# Swapping side chains on a minibinder for a HEPN domain protein

Target, a HEPN domain-containing protein from an unclassified Pseudoalteromonas: MKDEKYISLVCDCLLAFQMLEEGLKILIIGSYEIIAKSTPEEIDFKFDYGSIDDLALKMLIKKYIAVTSNNELIQALKSKDLTKWRNFFAHNAFHHELMKRNSKSQYTEHSYEDLMLVREKIHRLNNDLTKEVIKLRKVKDSI

Starting binder, 66 residues in three helices: MDEELEAEFEAVLTRNFKPSIEVIDWFLEQLDLILEAADNLTPKQRRRYERYLRLLRAAKANILAE

The predicted pose of the binder on its target:
């Protein structure tokens, strides 16, 4: 396996995780906006956009699960290693560590095949989240 | 909050690391869909997503120029 292909796959996964966090923020905020709009006027439902925008993946998943009825997506987001993989890409993967370890014999915690599976999984999650964003906009427009 | 992933994401795009063209195009498509569908972005979110579009397009151009 070429080091160049491994590094490219790490980059792909990192982009996919960044999109996953952004997609979750949009879904949570959009869900809260629908809740606020659908709440009787005697109840003043409020939330802070910034408090959602600053959350990392684990908390984003927790908050999104609380507002979605998409059980298949809930199960996929609860998958055991998602936060562990996100933390690997945020802390260990890349910028300085991979450049310092840029050799065929360098320490790598994860195999190329494992990273390919992660990329595929996170891509599918993101595509499903984008479908949910589109659905949520239609709900918002109908109320 | 944990901004380390975003910093690594931006470093990937600004320091000529090479995600695949396929994933860059996929990310651009997701952003376009989100920007069209989500009509209540904060100014901070809008600036962030506009920055991501610029960085992704520049990274794609750099990869294709090689």
């Amino acid at each position: 396996m070429k080091d160049e292909k491994y590094i490219s796959l790490v980059c792909d996964c990192l982009l996919a995780f960044q999109m996953l966090e952004e997609g979750l923020k949009i879904l949570i905020i959009g869900s809260y906006e629908i809740i606020a709009k659908s709440t009787p006027e005697e109840i003043d439902f409020k939330f802070d956009y910034g408090s959602i925008d600053d959350l990392a993946l684990k908390m984003l998943i927790k908050k999104y699960i609380a507002v979605t009825s998409n059980n298949e997506l809930i199960q996929a987001l609860k998958s055991k290693d998602l936060t562990k993989w996100r933390n690997f890409f945020a802390h260990n993967a890349f910028h300085h560590e991979l450049m310092k370890r840029n050799s065929k014999s360098q320490y790598t915690e994860h195999s190329y095949e494992d990273l390919m599976l992660v990329r595929e999984k996170i891509h599918r999650l993101n595509n499903d989240l984008t479908k949910e964003v589109i659905k949520l906009r239609k709900v918002k427009d109908s109320i | 909050m944990d901004e380390e992933l975003e910093a690594e994401f931006e470093a990937v795009l600004t320091r000529n690391f090479k995600p695949s063209i396929e994933v860059i195009d996929w990310f651009l498509e997701q952003l376009d869909l989100i920007l069209e569908a989500a009509d209540n972005l904060t100014p901070k979110q809008r600036r962030r997503y506009e920055r991501y579009l610029r960085l992704l397009r520049a990274a794609k151009a750099n990869i294709l120029a090689e």

The site is mostly helical. Nonpolar target residues such as L14, L15, M19 and I26 lie among charged and polar ones, including D12, Q18, E22, H123 and R137. All structures and binding effects here are computed predictions, with no experimental measurements behind them.

Each trial makes two swaps in the template, the best binder so far.

## Trial 1

Q: Binder E8 rests against target L14, and L13 grazes target L15. What does E8→D/L13→M do?

A: It brings a large predicted loss. Neither new residue holds a steady contact, and binder L5 leaves target F17 and E21. Aspartate may be too short to reach.

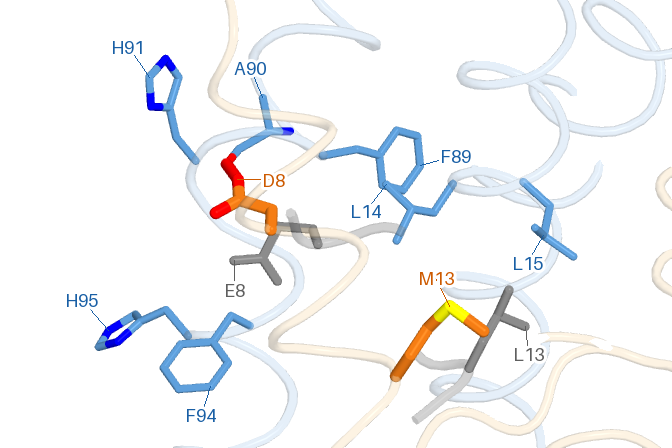
E8→D/L13→M near target L14, L15 and F94, with old side chains gray, new ones orange and target residues blue. Dashes in these pictures mark polar contacts in a single prediction; the text counts only contacts that most of the models share.

## Trial 2

Q: Binder L31 touches target M19, while D39 meets target R137 and pairs with K140. How does L31→R/D39→L fare?

A: The modelled interface deteriorates sharply. L39 reaches target I26, V133, L136 and R137, but the salt bridge goes, R31 only brushes M19, and the binder shifts. The added nonpolar contact apparently cannot compensate.

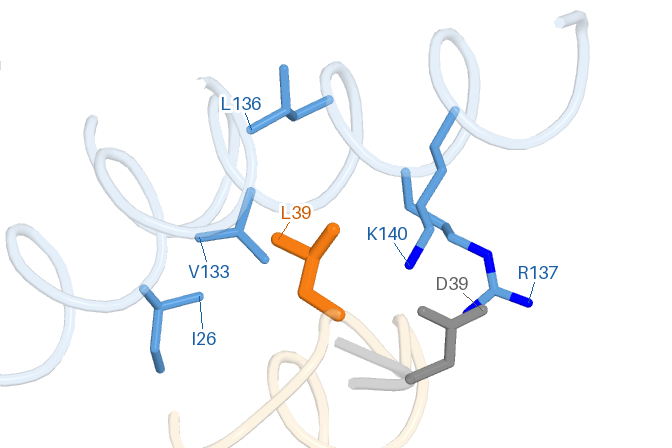
D39→L with target I26, V133, L136, R137 and K140.

## Trial 3

Q: Binder E8 touches target L14; Q30 touches target M19 and hydrogen-bonds to T130. What follows from E8→Y/Q30→T?

A: A large loss is predicted. Y8 spreads over target C11, L14, L15 and F94, but T30 misses T130 and binder L5 loses contacts. The ring may displace helix 1.

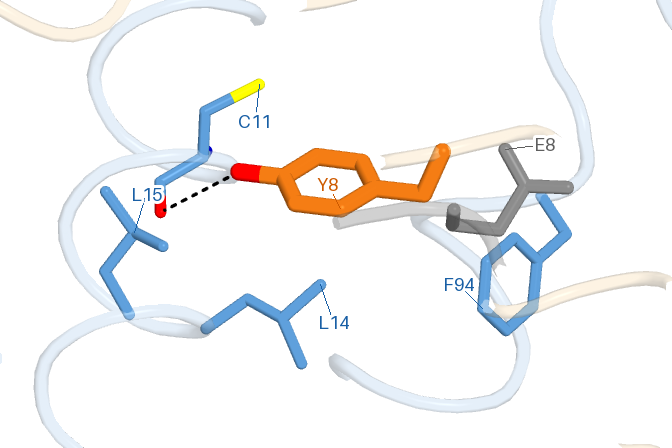
E8→Y with target C11, L14, L15 and F94, the old binder overlaid on the new pose.

## Trial 4

Q: Binder E4 hydrogen-bonds to target H91, and F27 covers target L15, Q18 and M19. What about E4→F/F27→S?

A: The pair is predicted to impair binding. F4 lies against target A90 and H91 without that bond, and S27 keeps only M19. Serine probably leaves the ring's space unfilled.

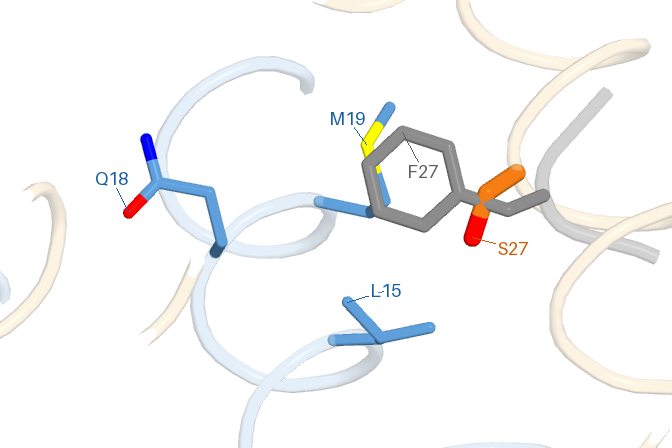
F27→S with target L15, Q18 and M19.

## Trial 5

Q: Binder E8 contacts target L14, and the loop residue F17 contacts target C11 and F94. What does E8→R/F17→G give?

A: The result is a predicted loss. R8 keeps L14 and bonds to the backbone of target A90, but G17 hardly reaches C11. Glycine removes packing and may loosen the loop.

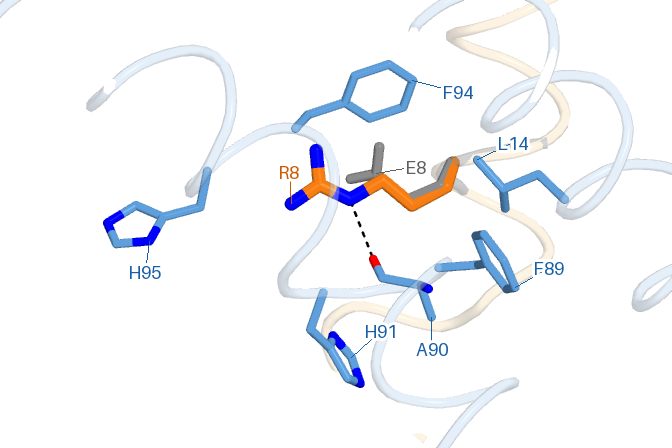
E8→R with target L14, A90 and H91.

## Trial 6

Q: Binder K18 bonds through its backbone to target S8, and Q45 skims target I26, I29 and D53. How does K18→S/Q45→N turn out?

A: The modelled interface deteriorates greatly. S18 loses the bond, and N45 merely brushes D53. These small contact changes do not explain so large an effect.

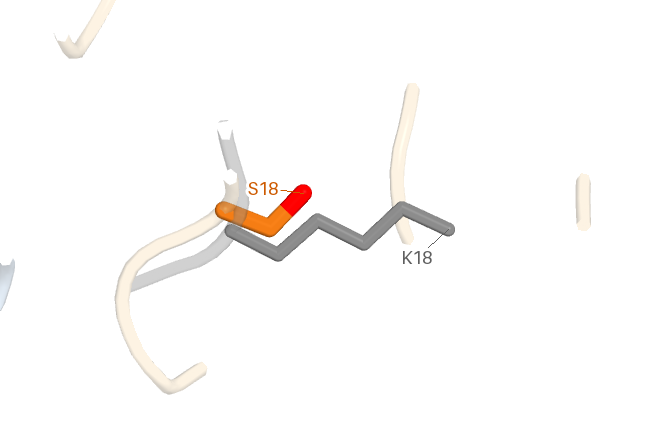
K18→S, with no target residue close enough to draw.

## Trial 7

Q: Binder R15 has no steady partner; W26 touches target A16, M19, H123 and N126 and hydrogen-bonds to N127. What comes of R15→H/W26→F?

A: The swaps are predicted to impair binding severely. H15 also lacks a partner, while F26 gives up A16 and M19. Phenylalanine cannot donate the bond to N127, which may contribute.

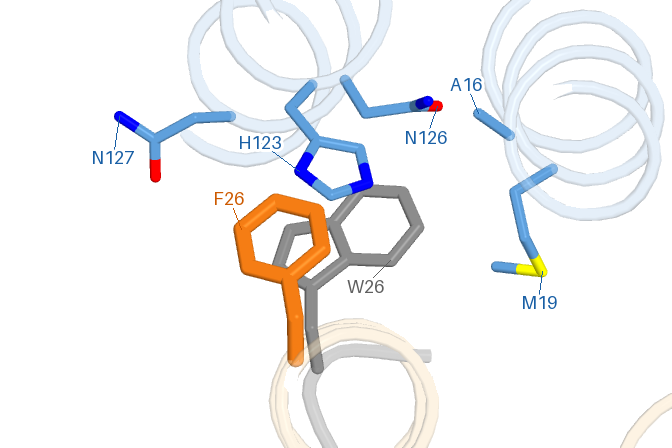
W26→F with target A16, M19, H123, N126 and N127.

## Trial 8

Q: Binder E8 sits on target L14, and the backbone of A37 bonds to target R137. What happens with E8→R/A37→K?

A: There is a large predicted loss. R8 moves to target A90. K37 keeps the backbone bond, but binder D39 loses its salt bridge to target K140, perhaps disturbed by the added positive charge.

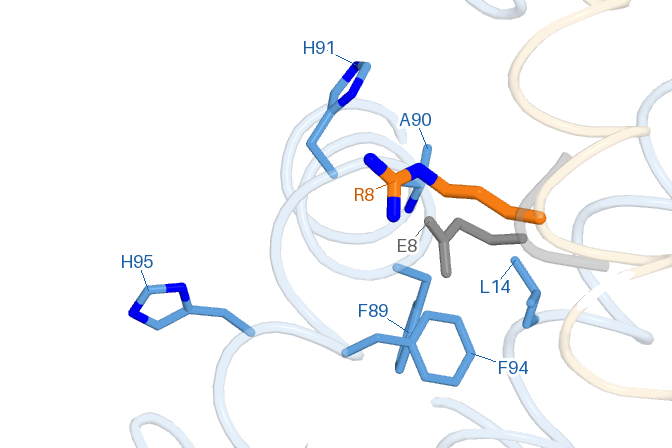
E8→R with target L14, A90 and F94.

## Trial 9

Q: The backbone of binder E6 bonds to target Q18; Q30 touches target M19 and bonds to T130. What does E6→Q/Q30→M change?

A: The modelled interface improves, and this becomes the template. Q6 keeps its bond, and M30 lies against target M19 and G23. Target R119 gains binder S20 and E22 as partners, though binder W26 loses its bond to target N127. Flexible, nonpolar methionine may suit the space beside a glycine, but neither swap is tested alone.

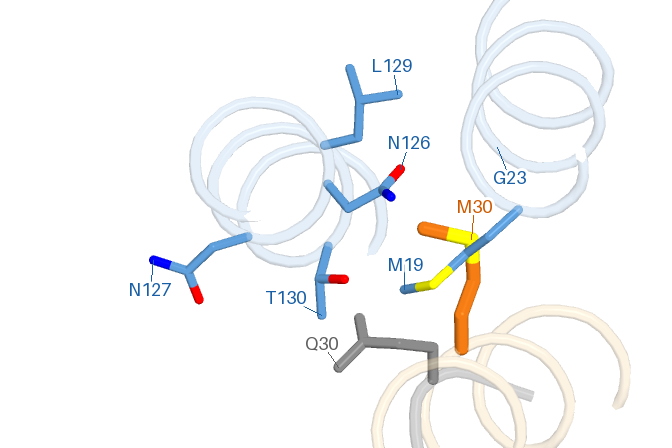
Q30→M with target M19, G23 and T130.

## Trial 10

Q: Binder E8 now touches target L14 and F94, and F27 covers target L15, Q18 and M19. How does E8→I/F27→H compare?

A: A large predicted loss follows. I8 keeps only L14; H27 bonds to the L15 backbone but leaves Q18. Like serine, histidine may be too polar for this patch.

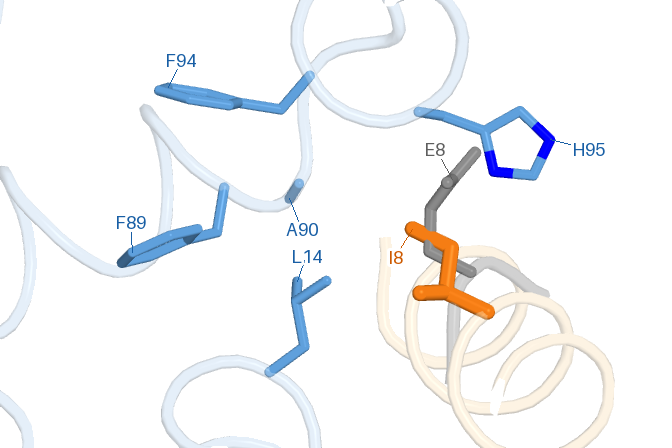
E8→I with target L14 and F94.

## Trial 11

Q: Binder L5 nestles among target F17, E21, R86, F89 and A90; Y52 bonds to target Q18 and touches E22. What does L5→R/Y52→T do?

A: It is predicted to impair binding. R5 pairs with E21 but sits near the positive R86, and T52 has no steady contact. One salt bridge seems a poor trade for the lost packing.

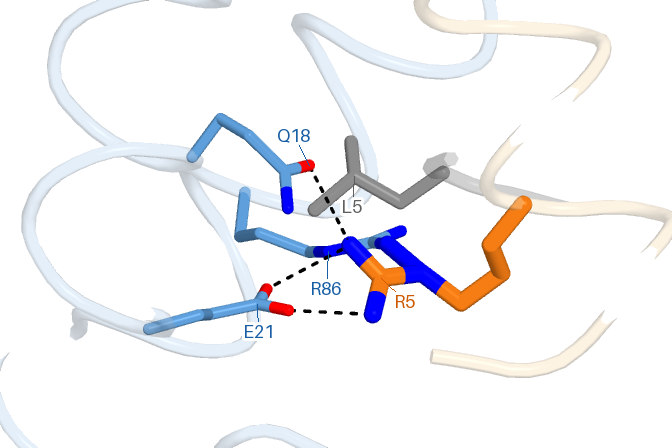
L5→R with target Q18, E21 and R86, the old binder overlaid on the new pose.

## Trial 12

Q: Binder L33 rests on target T130 and I134, and Y52 meets target Q18 and E22. What about L33→I/Y52→R?

A: The modelled interface deteriorates badly. R52 keeps both partners and forms a salt bridge with E22, while I33 only grazes target T130 and V133. Looser packing may contribute, but the cause is unclear.

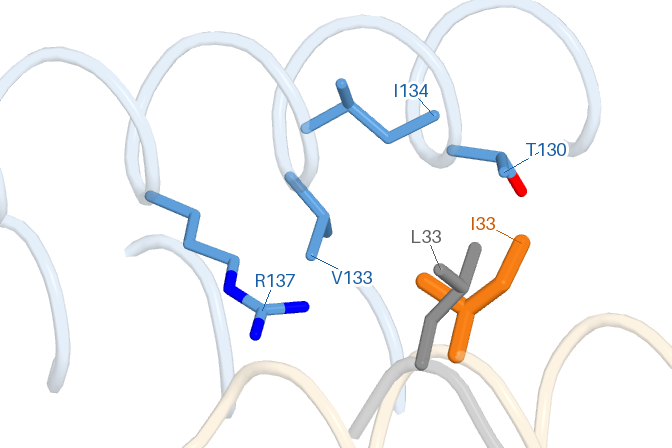
L33→I with target T130, V133 and I134.

## Trial 13

Q: Binder F9 lies on target L15 and Q18, and L33 on target T130 and I134. Where does F9→M/L33→V lead?

A: Predicted binding is about the same, and the template stays. Both keep their partners, and V33 adds target V133. These positions seem to tolerate some other nonpolar shapes.

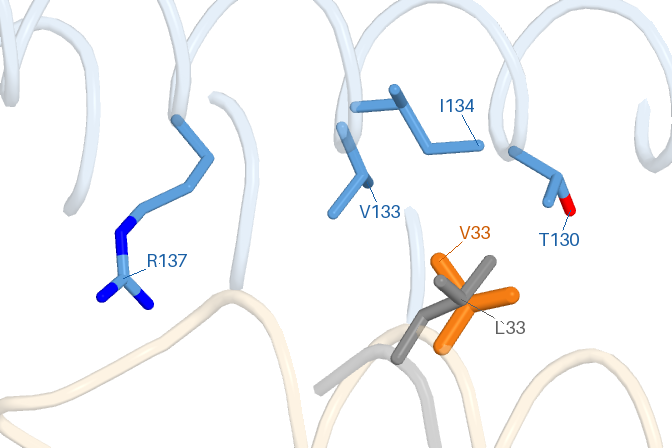
L33→V with target T130, V133 and I134.

## Trial 14

Q: Binder S20 hydrogen-bonds to target D12 and R119, and L56 brushes target L15. What follows from S20→N/L56→I?

A: The predicted loss is large. N20 keeps the backbone bond to D12 but neither side-chain bond, and I56 has no steady contact. Serine's short hydroxyl probably fits here more precisely than an amide.

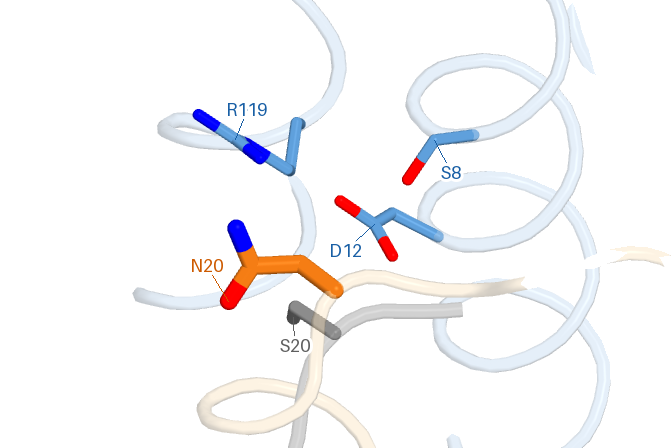
S20→N with target S8, D12 and R119.

## Trial 15

Q: Binder V12 touches target C11, L15 and F94, and R15 also touches F94. How does V12→E/R15→S fare?

A: It is predicted to impair binding heavily. E12 bonds to target H96 instead, and S15 holds no contact. A carboxylate likely suits valine's nonpolar patch poorly.

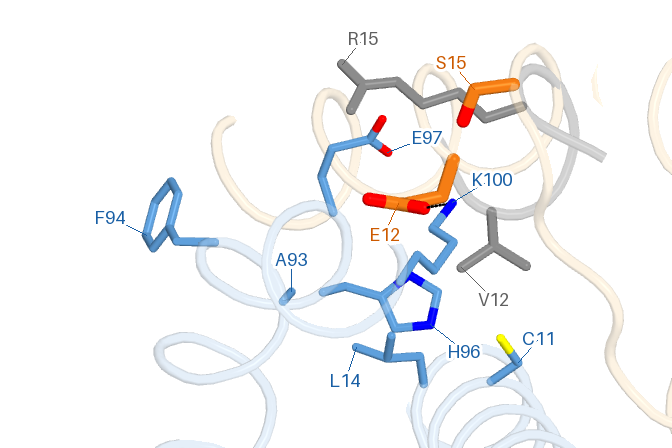
V12→E/R15→S with target C11, F94 and H96.

## Trial 16

Q: Binder D2 pairs with target R86, touches A56 and lies near the like-charged E21; K44 grazes target D54. What does D2→Y/K44→N give?

A: The modelled interface is roughly as good as before, so the template stands. Neither new residue holds a contact. Losing the salt bridge may be offset by losing the repulsion.

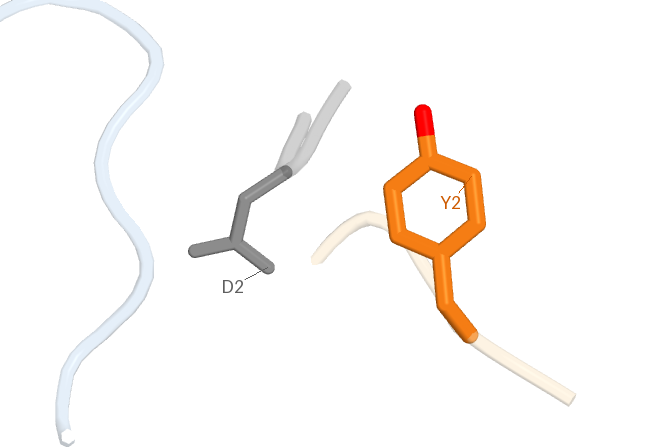
D2→Y, the old binder overlaid on the new pose, with no target residue close enough to draw.

## Trial 17

Q: Binder A11 contacts target F94, and M30 contacts target M19 and G23. What comes of A11→V/M30→I?

A: The outcome is a large predicted loss. V11 leaves F94, I30 trades G23 for target T130, and binder L33 loses its packing. Like threonine earlier, isoleucine branches near the backbone, which may fit badly at 30.

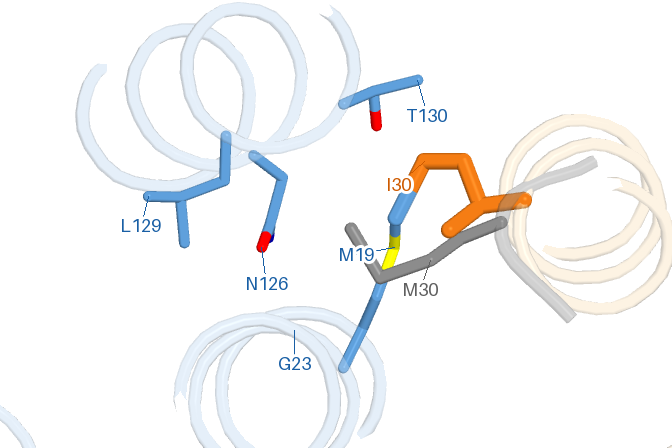
M30→I with target M19, G23 and T130.

## Trial 18

Q: Binder V23 touches target D12 and L15, and W26 touches target M19 and H123. What happens with V23→T/W26→K?

A: This is a predicted gain and becomes the template. T23 keeps valine's contacts and hydrogen-bonds to D12 and H123. K26 keeps M19 and H123 and bonds to target N127, although the links to target R119 go. Both swaps plausibly help by adding polar tips while preserving packing; their shares are unknown.

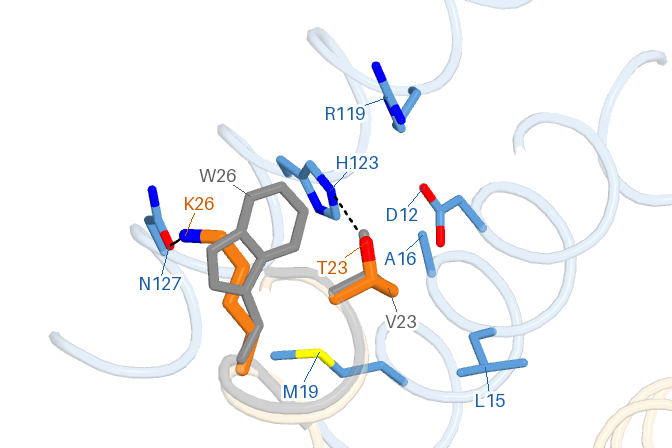
V23→T/W26→K with target D12, L15, M19, H123 and N127.

## Trial 19

Q: Binder L5 meets target F17, E21, R86 and A90, while Y49 both bonds to and rests on target E22. What does L5→M/Y49→H do?

A: The modelled interface deteriorates. M5 loses E21, and H49 keeps the bond to E22 without the packing. Both may fit less snugly.

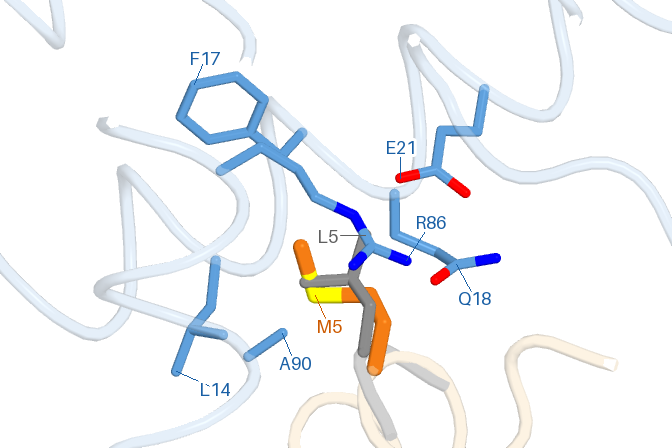
L5→M with target F17, E21, R86 and A90.

## The best design and what the target wants

The best design comes from trial 18. It carries E6→Q/V23→T/W26→K/Q30→M and is predicted to bind better than the start, with a confidently modelled interface.

Final binder: MDEELQAEFEAVLTRNFKPSIETIDKFLEMLDLILEAADNLTPKQRRRYERYLRLLRAAKANILAE

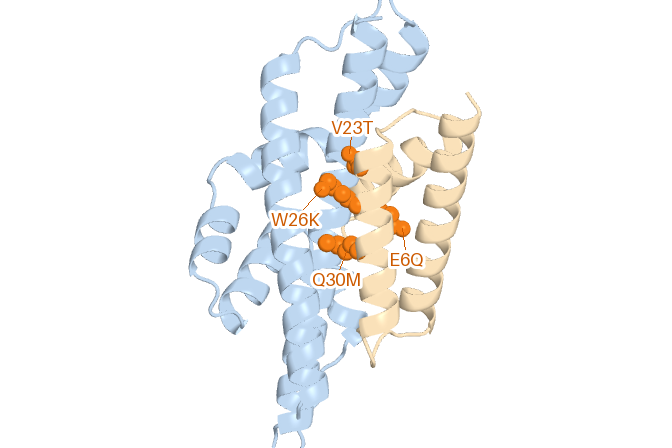
The final complex, target pale blue and binder pale orange, with side chains that differ from the start as orange spheres.

Since every swap came in a pair, preferences at single positions are inferences. The predictions favor nonpolar binder side chains along target C11, L15 and M19: V12, F17, F27, phenylalanine or methionine at 9, and unbranched M30 beside target G23. Binder L5 suits the pocket at target F17 and A90, and leucine or valine serves at 33.

Around this packing, they favor well-placed hydrogen bonds: binder S20 and T23 to target D12, T23 to target H123, K26 to target N127, and Y49 to target E22. Binder D39 and R48 supply salt bridges to target K140 and E22, respectively.

The predictions argue against polar replacements at binder 5, 12 and 27, early branching at 30, and replacing E8, whose every swap accompanies a predicted loss. A new salt bridge or extra contact is no assurance of a gain when existing packing is given up.